Client: The target is a carboxymuconolactone decarboxylase-like domain-containing protein from Actinomycetota.

Target sequence: MITPPTPGPNSTPRLDFDALVPRFSSAMSRLDAVAGLGLEPSLRELVRLHASTINGCAYCIDMHAKDARAGGETQQRLDALPAWRETDWFSPREQAAFALTEAVTVLTDGHVPADVFDAAAQQFAPDELAQLISLLVTINAWNRIGVTTRCWEPGSYEPAS

Starting minibinder: SLVQDGYKLYHALKRFPEDADFLIEVTQKLIEMAEKQGDEEAVRRLREIKQMMIEERDRVRRQ

The two are predicted to dock like this:
Amino acid sequence: MITPPTPGPNSTPRLDFDALVPRFSSAMSRLDAVAGLGLEPSLRELVRLHASTINGCAYCIDMHAKDARAGGETQQRLDALPAWRETDWFSPREQAAFALTEAVTVLTDGHVPADVFDAAAQQFAPDELAQLISLLVTINAWNRIGVTTRCWEPGSYEPAS
Amino acid sequence: SLVQDGYKLYHALKRFPEDADFLIEVTQKLIEMAEKQGDEEAVRRLREIKQMMIEERDRVRRQ
């Protein structure tokens, strides 16, 4: 049994981003609608969750874990995702996507090394790889908005029915 | 799941109705993906979602 922490300044919204720049938020939704098309839905949610964990976006972590489970993902794979290298629970295609997720998200720590890109290119056709990159760019943008502004309350997301 | 993606697109349309035609087009892509997978239940549900989106678009445009 986990007792929720007392609310504090970390969960207090800093800026009402969506109300202040609604056209930008609309454009973000448009990018989100087409990011990762053609990729299997499970992979998209795992990639989104992995990036969100790296960037520390609590709202996005909660959202994508919920969506992954609603899509049939096991709790075991979700719990182990940050330590995916230590398990045999993810396919070579998933592993290549997670490595690329790390490289793109922590961009300044190697500027997407050639070996990481090449490994992804072996698991994803060119159009698939472009979609994976679009997914990574889009989730990272969402993560930045959420972490900077704290405009979305962690835990408030409910999966659509 | 593809059906979850469809519902997300429907809610995006309700929030941003100016993107309705674009979002409906994306939903049609999801239907095509479900057809290639042979997932008849997903196809049925995504077609229902697409119809809901069309009706919402038309409702908003009449205002």

Consultant: None of these binders has been made or tested, so all structures and binding effects are predictions.

Client: The first design changes the binder's threonine 27 to glutamine. What happens?

Consultant: The change is predicted to be helpful, and this design becomes the current lead. Position 27, in the binder's second helix, has no lasting contact with the target as either residue. Elsewhere, binder Phe16 now rests against target Ser25, but no direct contact explains the gain.

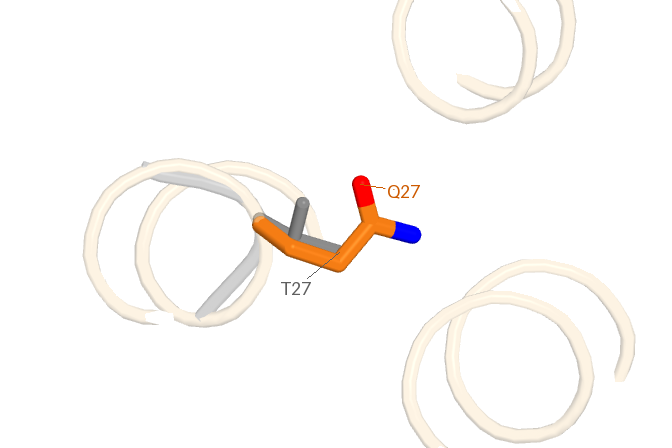
Threonine 27 to glutamine, old side chain in gray and new in orange; target residues, blue in close-ups, are too distant to appear here. Dashes in these pictures mark polar contacts in a single prediction; some don't hold up in repeat predictions, and the text doesn't count them.

Client: What about tyrosine 7 to asparagine, in the first helix?

Consultant: The modelled interface deteriorates, so Tyr7 stays. Its ring lies against target Ala160 and Ser161, a loop that the shorter asparagine probably cannot reach. The binder also loses the Arg15 salt bridge to target Asp18, along with some packing against target Pro41 and Arg30.

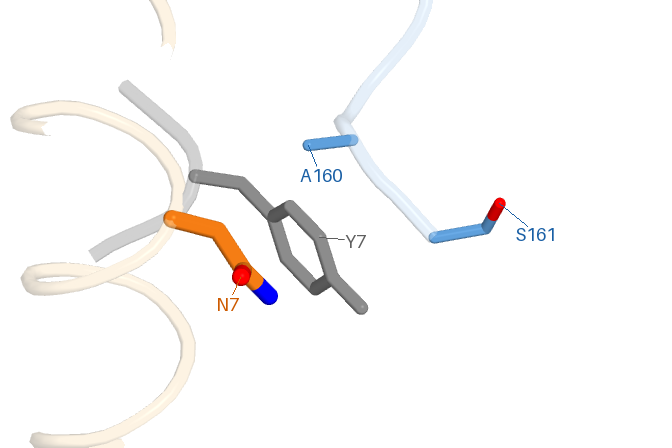
Tyrosine 7 to asparagine, with target Ala160 and Ser161.

Client: And aspartate 19 to asparagine, in the loop between the binder's helices?

Consultant: The modelled interface improves greatly, and Asn19 joins the current lead. Aspartate hydrogen-bonds to target Ser26 and forms a salt bridge with target Arg30. Asparagine gives up the salt bridge but still lies against Arg30, keeps the Ser26 bond and adds a bond to that serine's backbone. Binder Glu18 also gains a hydrogen bond to Ser26. An amide can donate hydrogen bonds where a carboxylate only accepts them, which may matter more here than pairing charges.

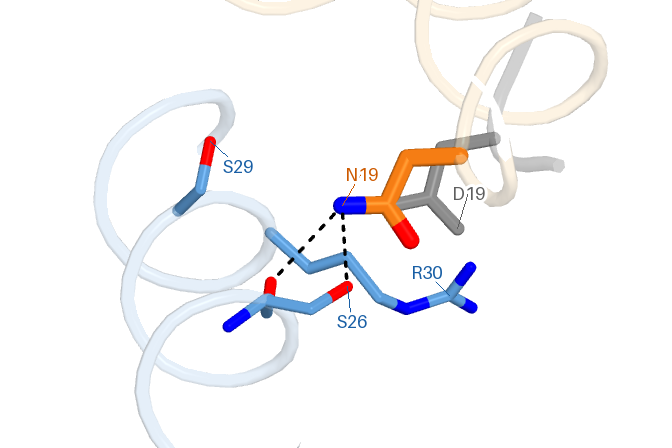
Aspartate 19 to asparagine, with target Ser26, Ser29 and Arg30.

Client: Suppose a design combines aspartate 5 to glutamate with asparagine 19 to serine.

Consultant: That pair is predicted to be very harmful, and neither is kept. In the first helix, Glu5 preserves the salt bridge to target Arg44. Binder Ser19 hydrogen-bonds to target Ser26 and Arg30 but lacks the bond to the Ser26 backbone. That loss is a plausible cause, although the longer side chain at position 5 could share the blame.

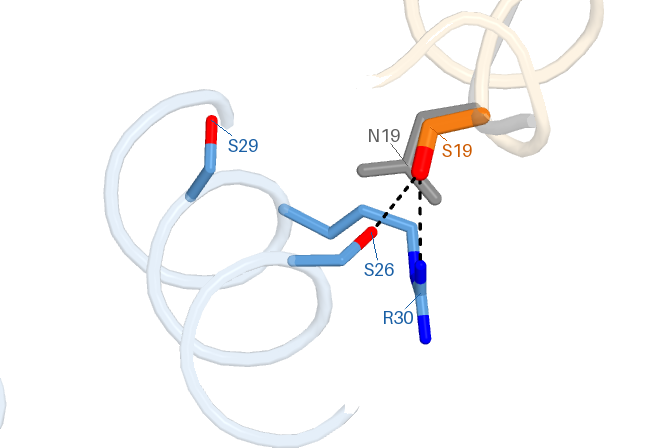
Asparagine 19 to serine, with target Ser26, Ser29 and Arg30.

Client: How does serine 1 to tyrosine fare alongside tyrosine 7 to serine?

Consultant: Together they are predicted to be harmful, so the current lead stands. At the binder's tip, Tyr1 settles against target Pro41, which serine only grazes. Binder Ser7, however, loses the ring's contact with target Ala160, and binder Asn19 trades a hydrogen bond to target Ser26 for one to Arg30. Removing the ring at position 7 may again be costly, but this design cannot separate the changes.

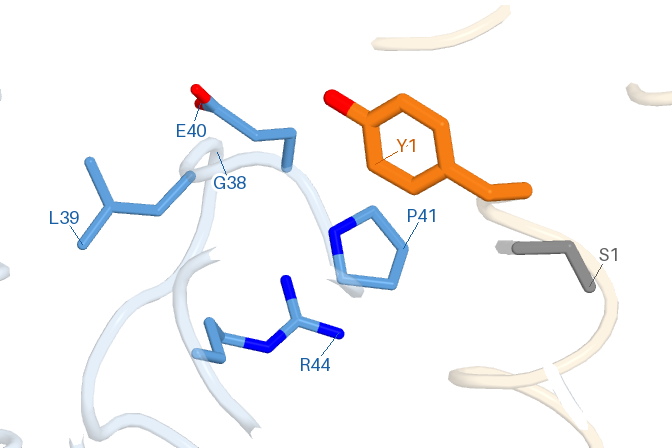
Serine 1 to tyrosine, with target Gly38 through Pro41 and Arg44.

Client: What does phenylalanine 16 to glutamine do in the binder's loop?

Consultant: The modelled interface deteriorates sharply, and Phe16 is retained. Its ring spreads across Ser25, Ser26 and Ser29 on a target helix. Glutamine still meets Ser26 and hydrogen-bonds to Ser29, but leaves Ser25, and binder Arg15 loses its salt bridge. Although serines are polar, their small size may leave a shallow surface that suits a flat ring.

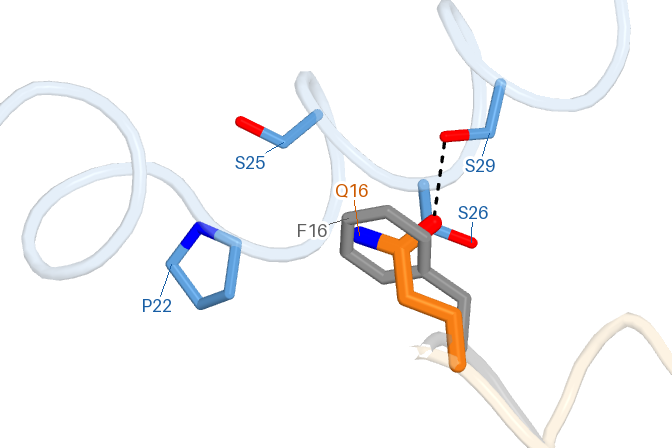
Phenylalanine 16 to glutamine, with target Pro22, Ser25, Ser26 and Ser29.

Client: Back at position 19, what about asparagine to lysine?

Consultant: This is predicted to be severely harmful, so Asn19 stays. Asparagine has defined bonds to target Ser26, whereas lysine cannot be placed reliably, leaving its contacts unknown. A long, positive side chain may be a poor match for those short-range bonds and may be repelled by target Arg30.

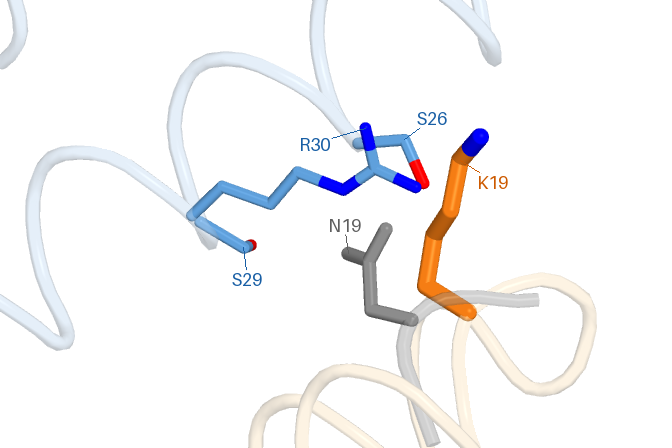
Asparagine 19 to lysine, with target Ser26, Ser29 and Arg30.

Client: In the second helix, what comes of phenylalanine 22 to aspartate?

Consultant: The modelled interface deteriorates, and the change is dropped. Phenylalanine leans on target Arg30 and Val34, while aspartate reaches only Arg30 and shows no salt bridge despite its opposite charge. This patch seems to prefer a nonpolar partner, which can cover both the valine and the arginine's hydrocarbon stem.

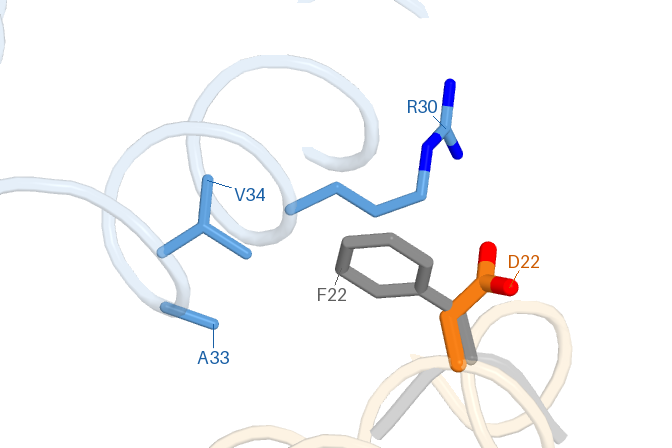
Phenylalanine 22 to aspartate, with target Arg30, Ala33 and Val34.

Client: The next design pairs glutamine 4 to methionine with leucine 23 to tyrosine. How does it do?

Consultant: The modelled interface improves, and both enter the current lead. In the first helix, Gln4 only skims target Asp67, Ala70 and Gly71, whereas Met4 fits against Asp67 and Ala70. In the second, Leu23 hardly reaches target Ala33, whereas Tyr23 covers Ala33 and Ser29 and hydrogen-bonds to that serine. Both appear to fill space at loose contacts, so neither can take the credit alone.

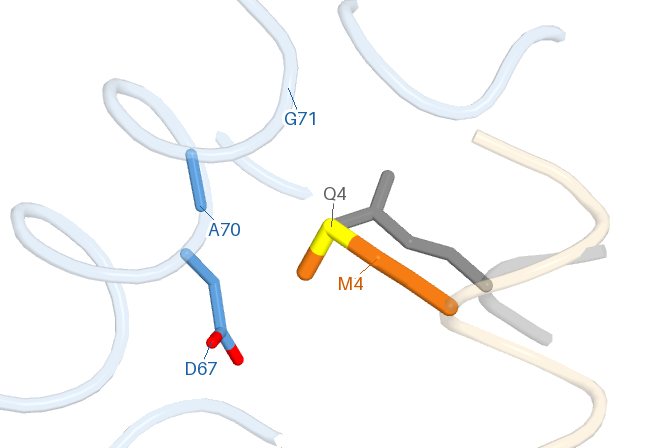
Glutamine 4 to methionine, with target Asp67, Ala70 and Gly71.

Client: And glutamate 18 to tyrosine, in the loop?

Consultant: It is predicted to be harmful, so Glu18 remains. Glutamate hydrogen-bonds to target Ser26, while tyrosine finds no stable partner on the target. The likely cost is a polar contact lost with no packing in return.

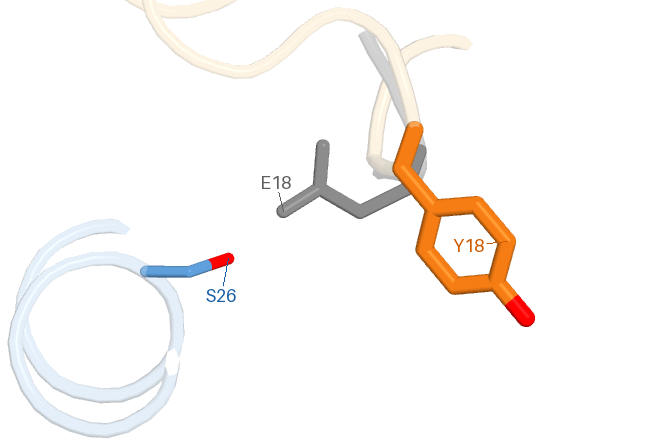
Glutamate 18 to tyrosine, with target Ser26.

Client: What if serine 1 to tyrosine is the only change?

Consultant: The modelled interface deteriorates, and Ser1 is kept. Serine just brushes target Pro41, while tyrosine lies against target Pro41, Ser42 and Gly71 and hydrogen-bonds to the backbone of Ala68. These contacts do not explain the result; touching more of the target is no guarantee of better predicted binding.

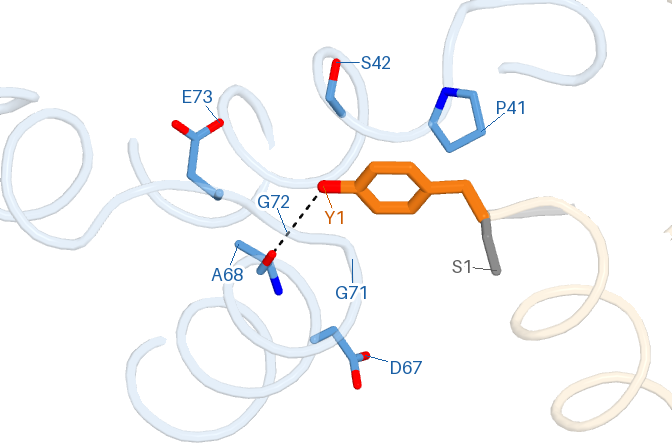
Serine 1 to tyrosine, with target residues including Pro41, Ser42, Ala68 and Gly71.

Client: How about arginine 15 to lysine, at the end of the first helix?

Consultant: That change is predicted to be harmless, but it offers no clear gain, so the current lead keeps Arg15. Either side chain forms a salt bridge with target Asp18, suggesting that the positive charge matters more than the group carrying it.

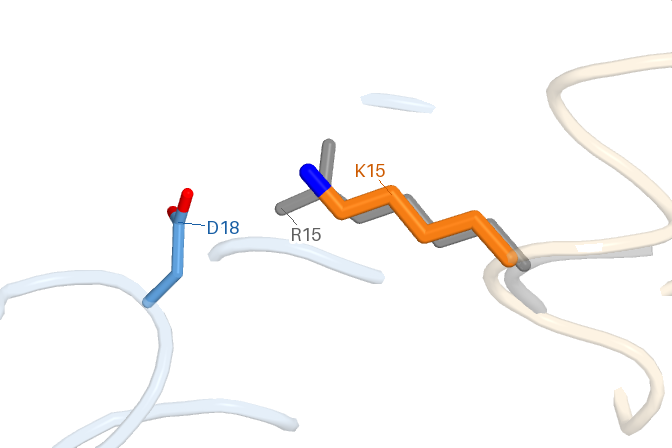
Arginine 15 to lysine, with target Asp18.

Client: What follows from phenylalanine 16 to asparagine?

Consultant: It is predicted to be very harmful and is set aside. Where the ring covers target Ser25, Ser26 and Ser29, asparagine only grazes the latter two. Binder Met4, Tyr7 and Arg15 also lose contact with target Asp67, Ala160 and Asp18, respectively, so Phe16 may help seat the whole first helix.

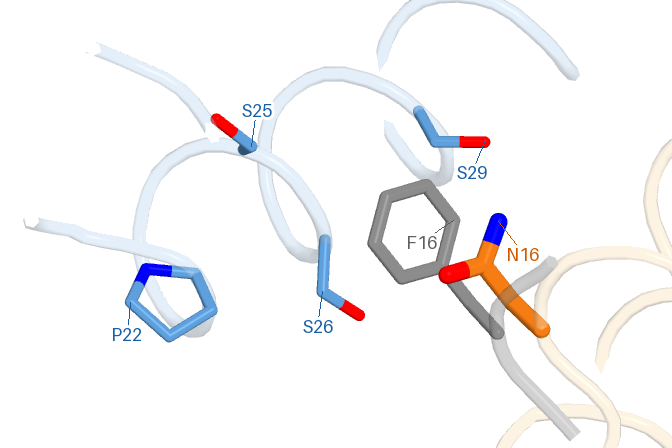
Phenylalanine 16 to asparagine, with target Pro22, Ser25, Ser26 and Ser29.

Client: And lysine 8 to tyrosine, in the first helix?

Consultant: Here the modelled interface deteriorates, so Lys8 stays. Lysine forms salt bridges with target Glu45 and Asp67, though it sits near the positive target Arg48. Tyrosine replaces these with a hydrogen bond to target Asp32, and binder Tyr7 slips off target Ala160. The salt bridges apparently outweigh any repulsion from the arginine.

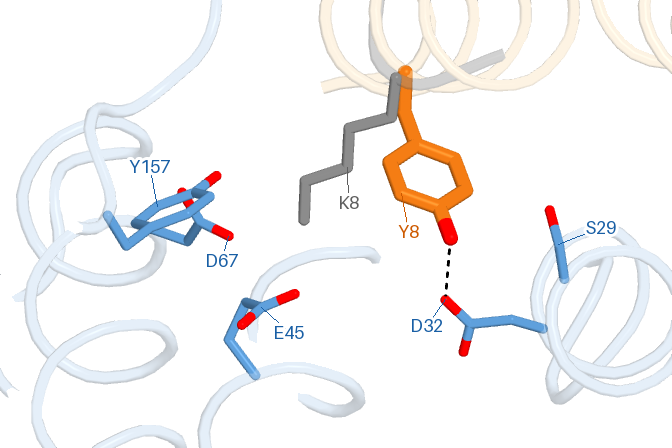
Lysine 8 to tyrosine, with target residues including Asp32, Glu45 and Asp67.

Client: What happens with phenylalanine 16 to serine?

Consultant: The modelled interface deteriorates badly, and the current lead is unchanged. The ring's broad contact shrinks to a faint touch on target Ser26. Binder Asn19 loses its bond to that residue's backbone, and binder Arg15 again loses its salt bridge. As with glutamine and asparagine, a smaller polar side chain seems unable to support the surrounding contacts.

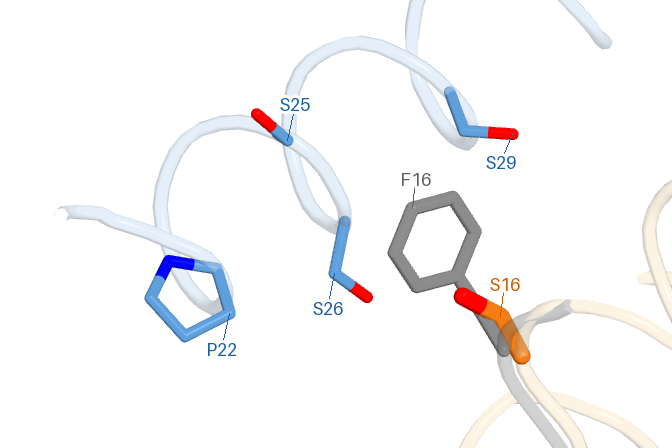
Phenylalanine 16 to serine, with target Pro22, Ser25, Ser26 and Ser29.

Client: Consider leucine 9 to glutamate with leucine 30 to arginine, one in each helix.

Consultant: The combination is predicted to be strongly harmful, so both leucines stay. Binder Leu9 rests on target Ala33; glutamate keeps that contact but brings a negative charge near target Asp32. Binder position 30 merely shifts from brushing target Leu37 to brushing Ala33, and binder Met4 parts from target Asp67. Charge repulsion is a reasonable suspect, but losing either leucine could also disturb packing between the binder's helices.

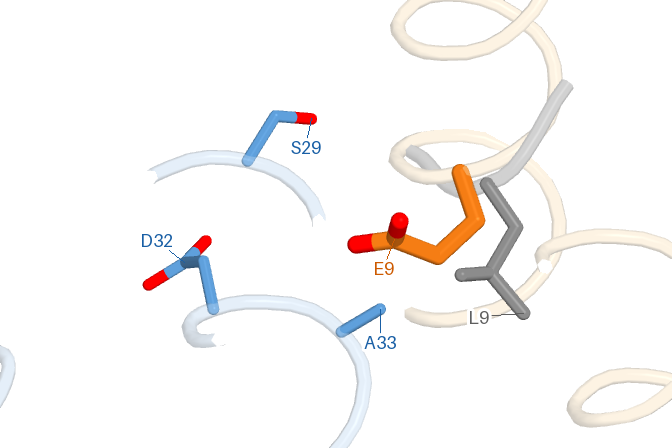
Leucine 9 to glutamate, with target Ser29, Asp32 and Ala33.

Client: What about tyrosine 7 to histidine?

Consultant: Histidine is predicted to be harmless, roughly matching the current lead, which keeps Tyr7. Like tyrosine, it lies against target Ala160 and Ser161, and its added hydrogen bond to the Ser161 backbone brings no evident benefit. Since asparagine and serine both lose touch with this loop, a ring that reaches it seems to be what counts.

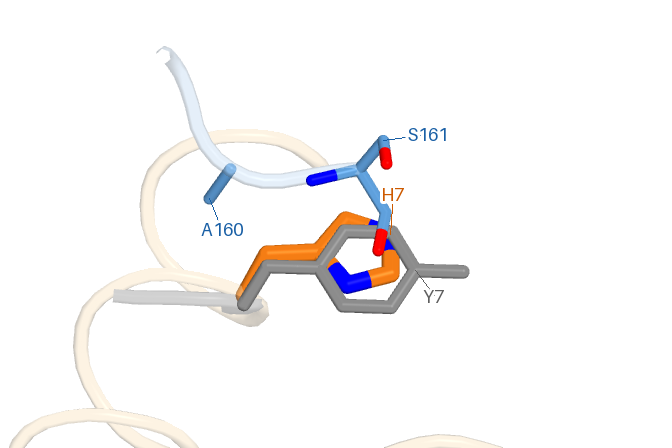
Tyrosine 7 to histidine, with target Ala160 and Ser161.

Client: Which design is best overall?

Consultant: The one carrying glutamine 4 to methionine, aspartate 19 to asparagine, leucine 23 to tyrosine and threonine 27 to glutamine. Its modelled interface improves greatly on the starting design's and is predicted with confidence.

Final sequence: SLVMDGYKLYHALKRFPENADFYIEVQQKLIEMAEKQGDEEAVRRLREIKQMMIEERDRVRRQ

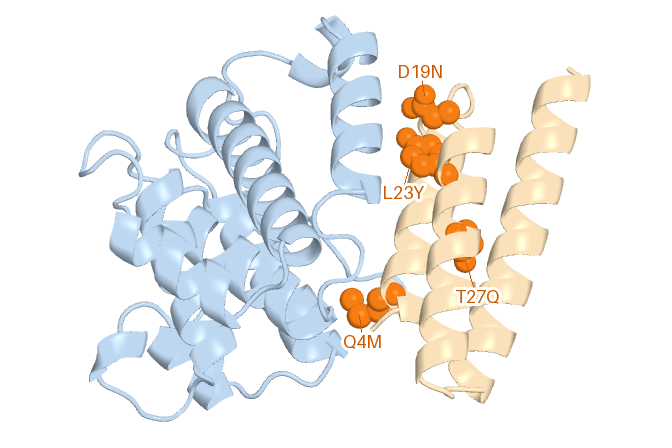
The final complex, with the target in pale blue, the binder in pale orange and side chains that differ from the start as orange spheres.

Client: So what does this target want from a binder?

Consultant: The predictions favor a binder loop fitted closely to the target helix around Ser26. That means phenylalanine at position 16 to cover the serines, asparagine at 19 to bond with the target backbone, and glutamate at 18 for further hydrogen bonding.

Along the binder's first helix, they favor a ring at 7, either tyrosine or histidine, lysine at 8 facing target Glu45 and Asp67, and a positive charge at 15 facing target Asp18. Binder Asp5 pairs with target Arg44 and binder Leu9 meets target Ala33, though neither is changed alone. In the second helix, they favor a large nonpolar side chain at 22 over target Arg30 and Val34. Binder Met4 and Tyr23 are favored as a pair, and Gln27 for reasons that remain unclear.

The predictions argue against smaller polar residues at binder position 16, asparagine at 7, lysine at 19, aspartate at 22 and, less certainly, a negative charge near target Asp32. They also discourage tyrosine at 8 or 18, where it displaces existing polar contacts, and at 1, even though it adds packing there.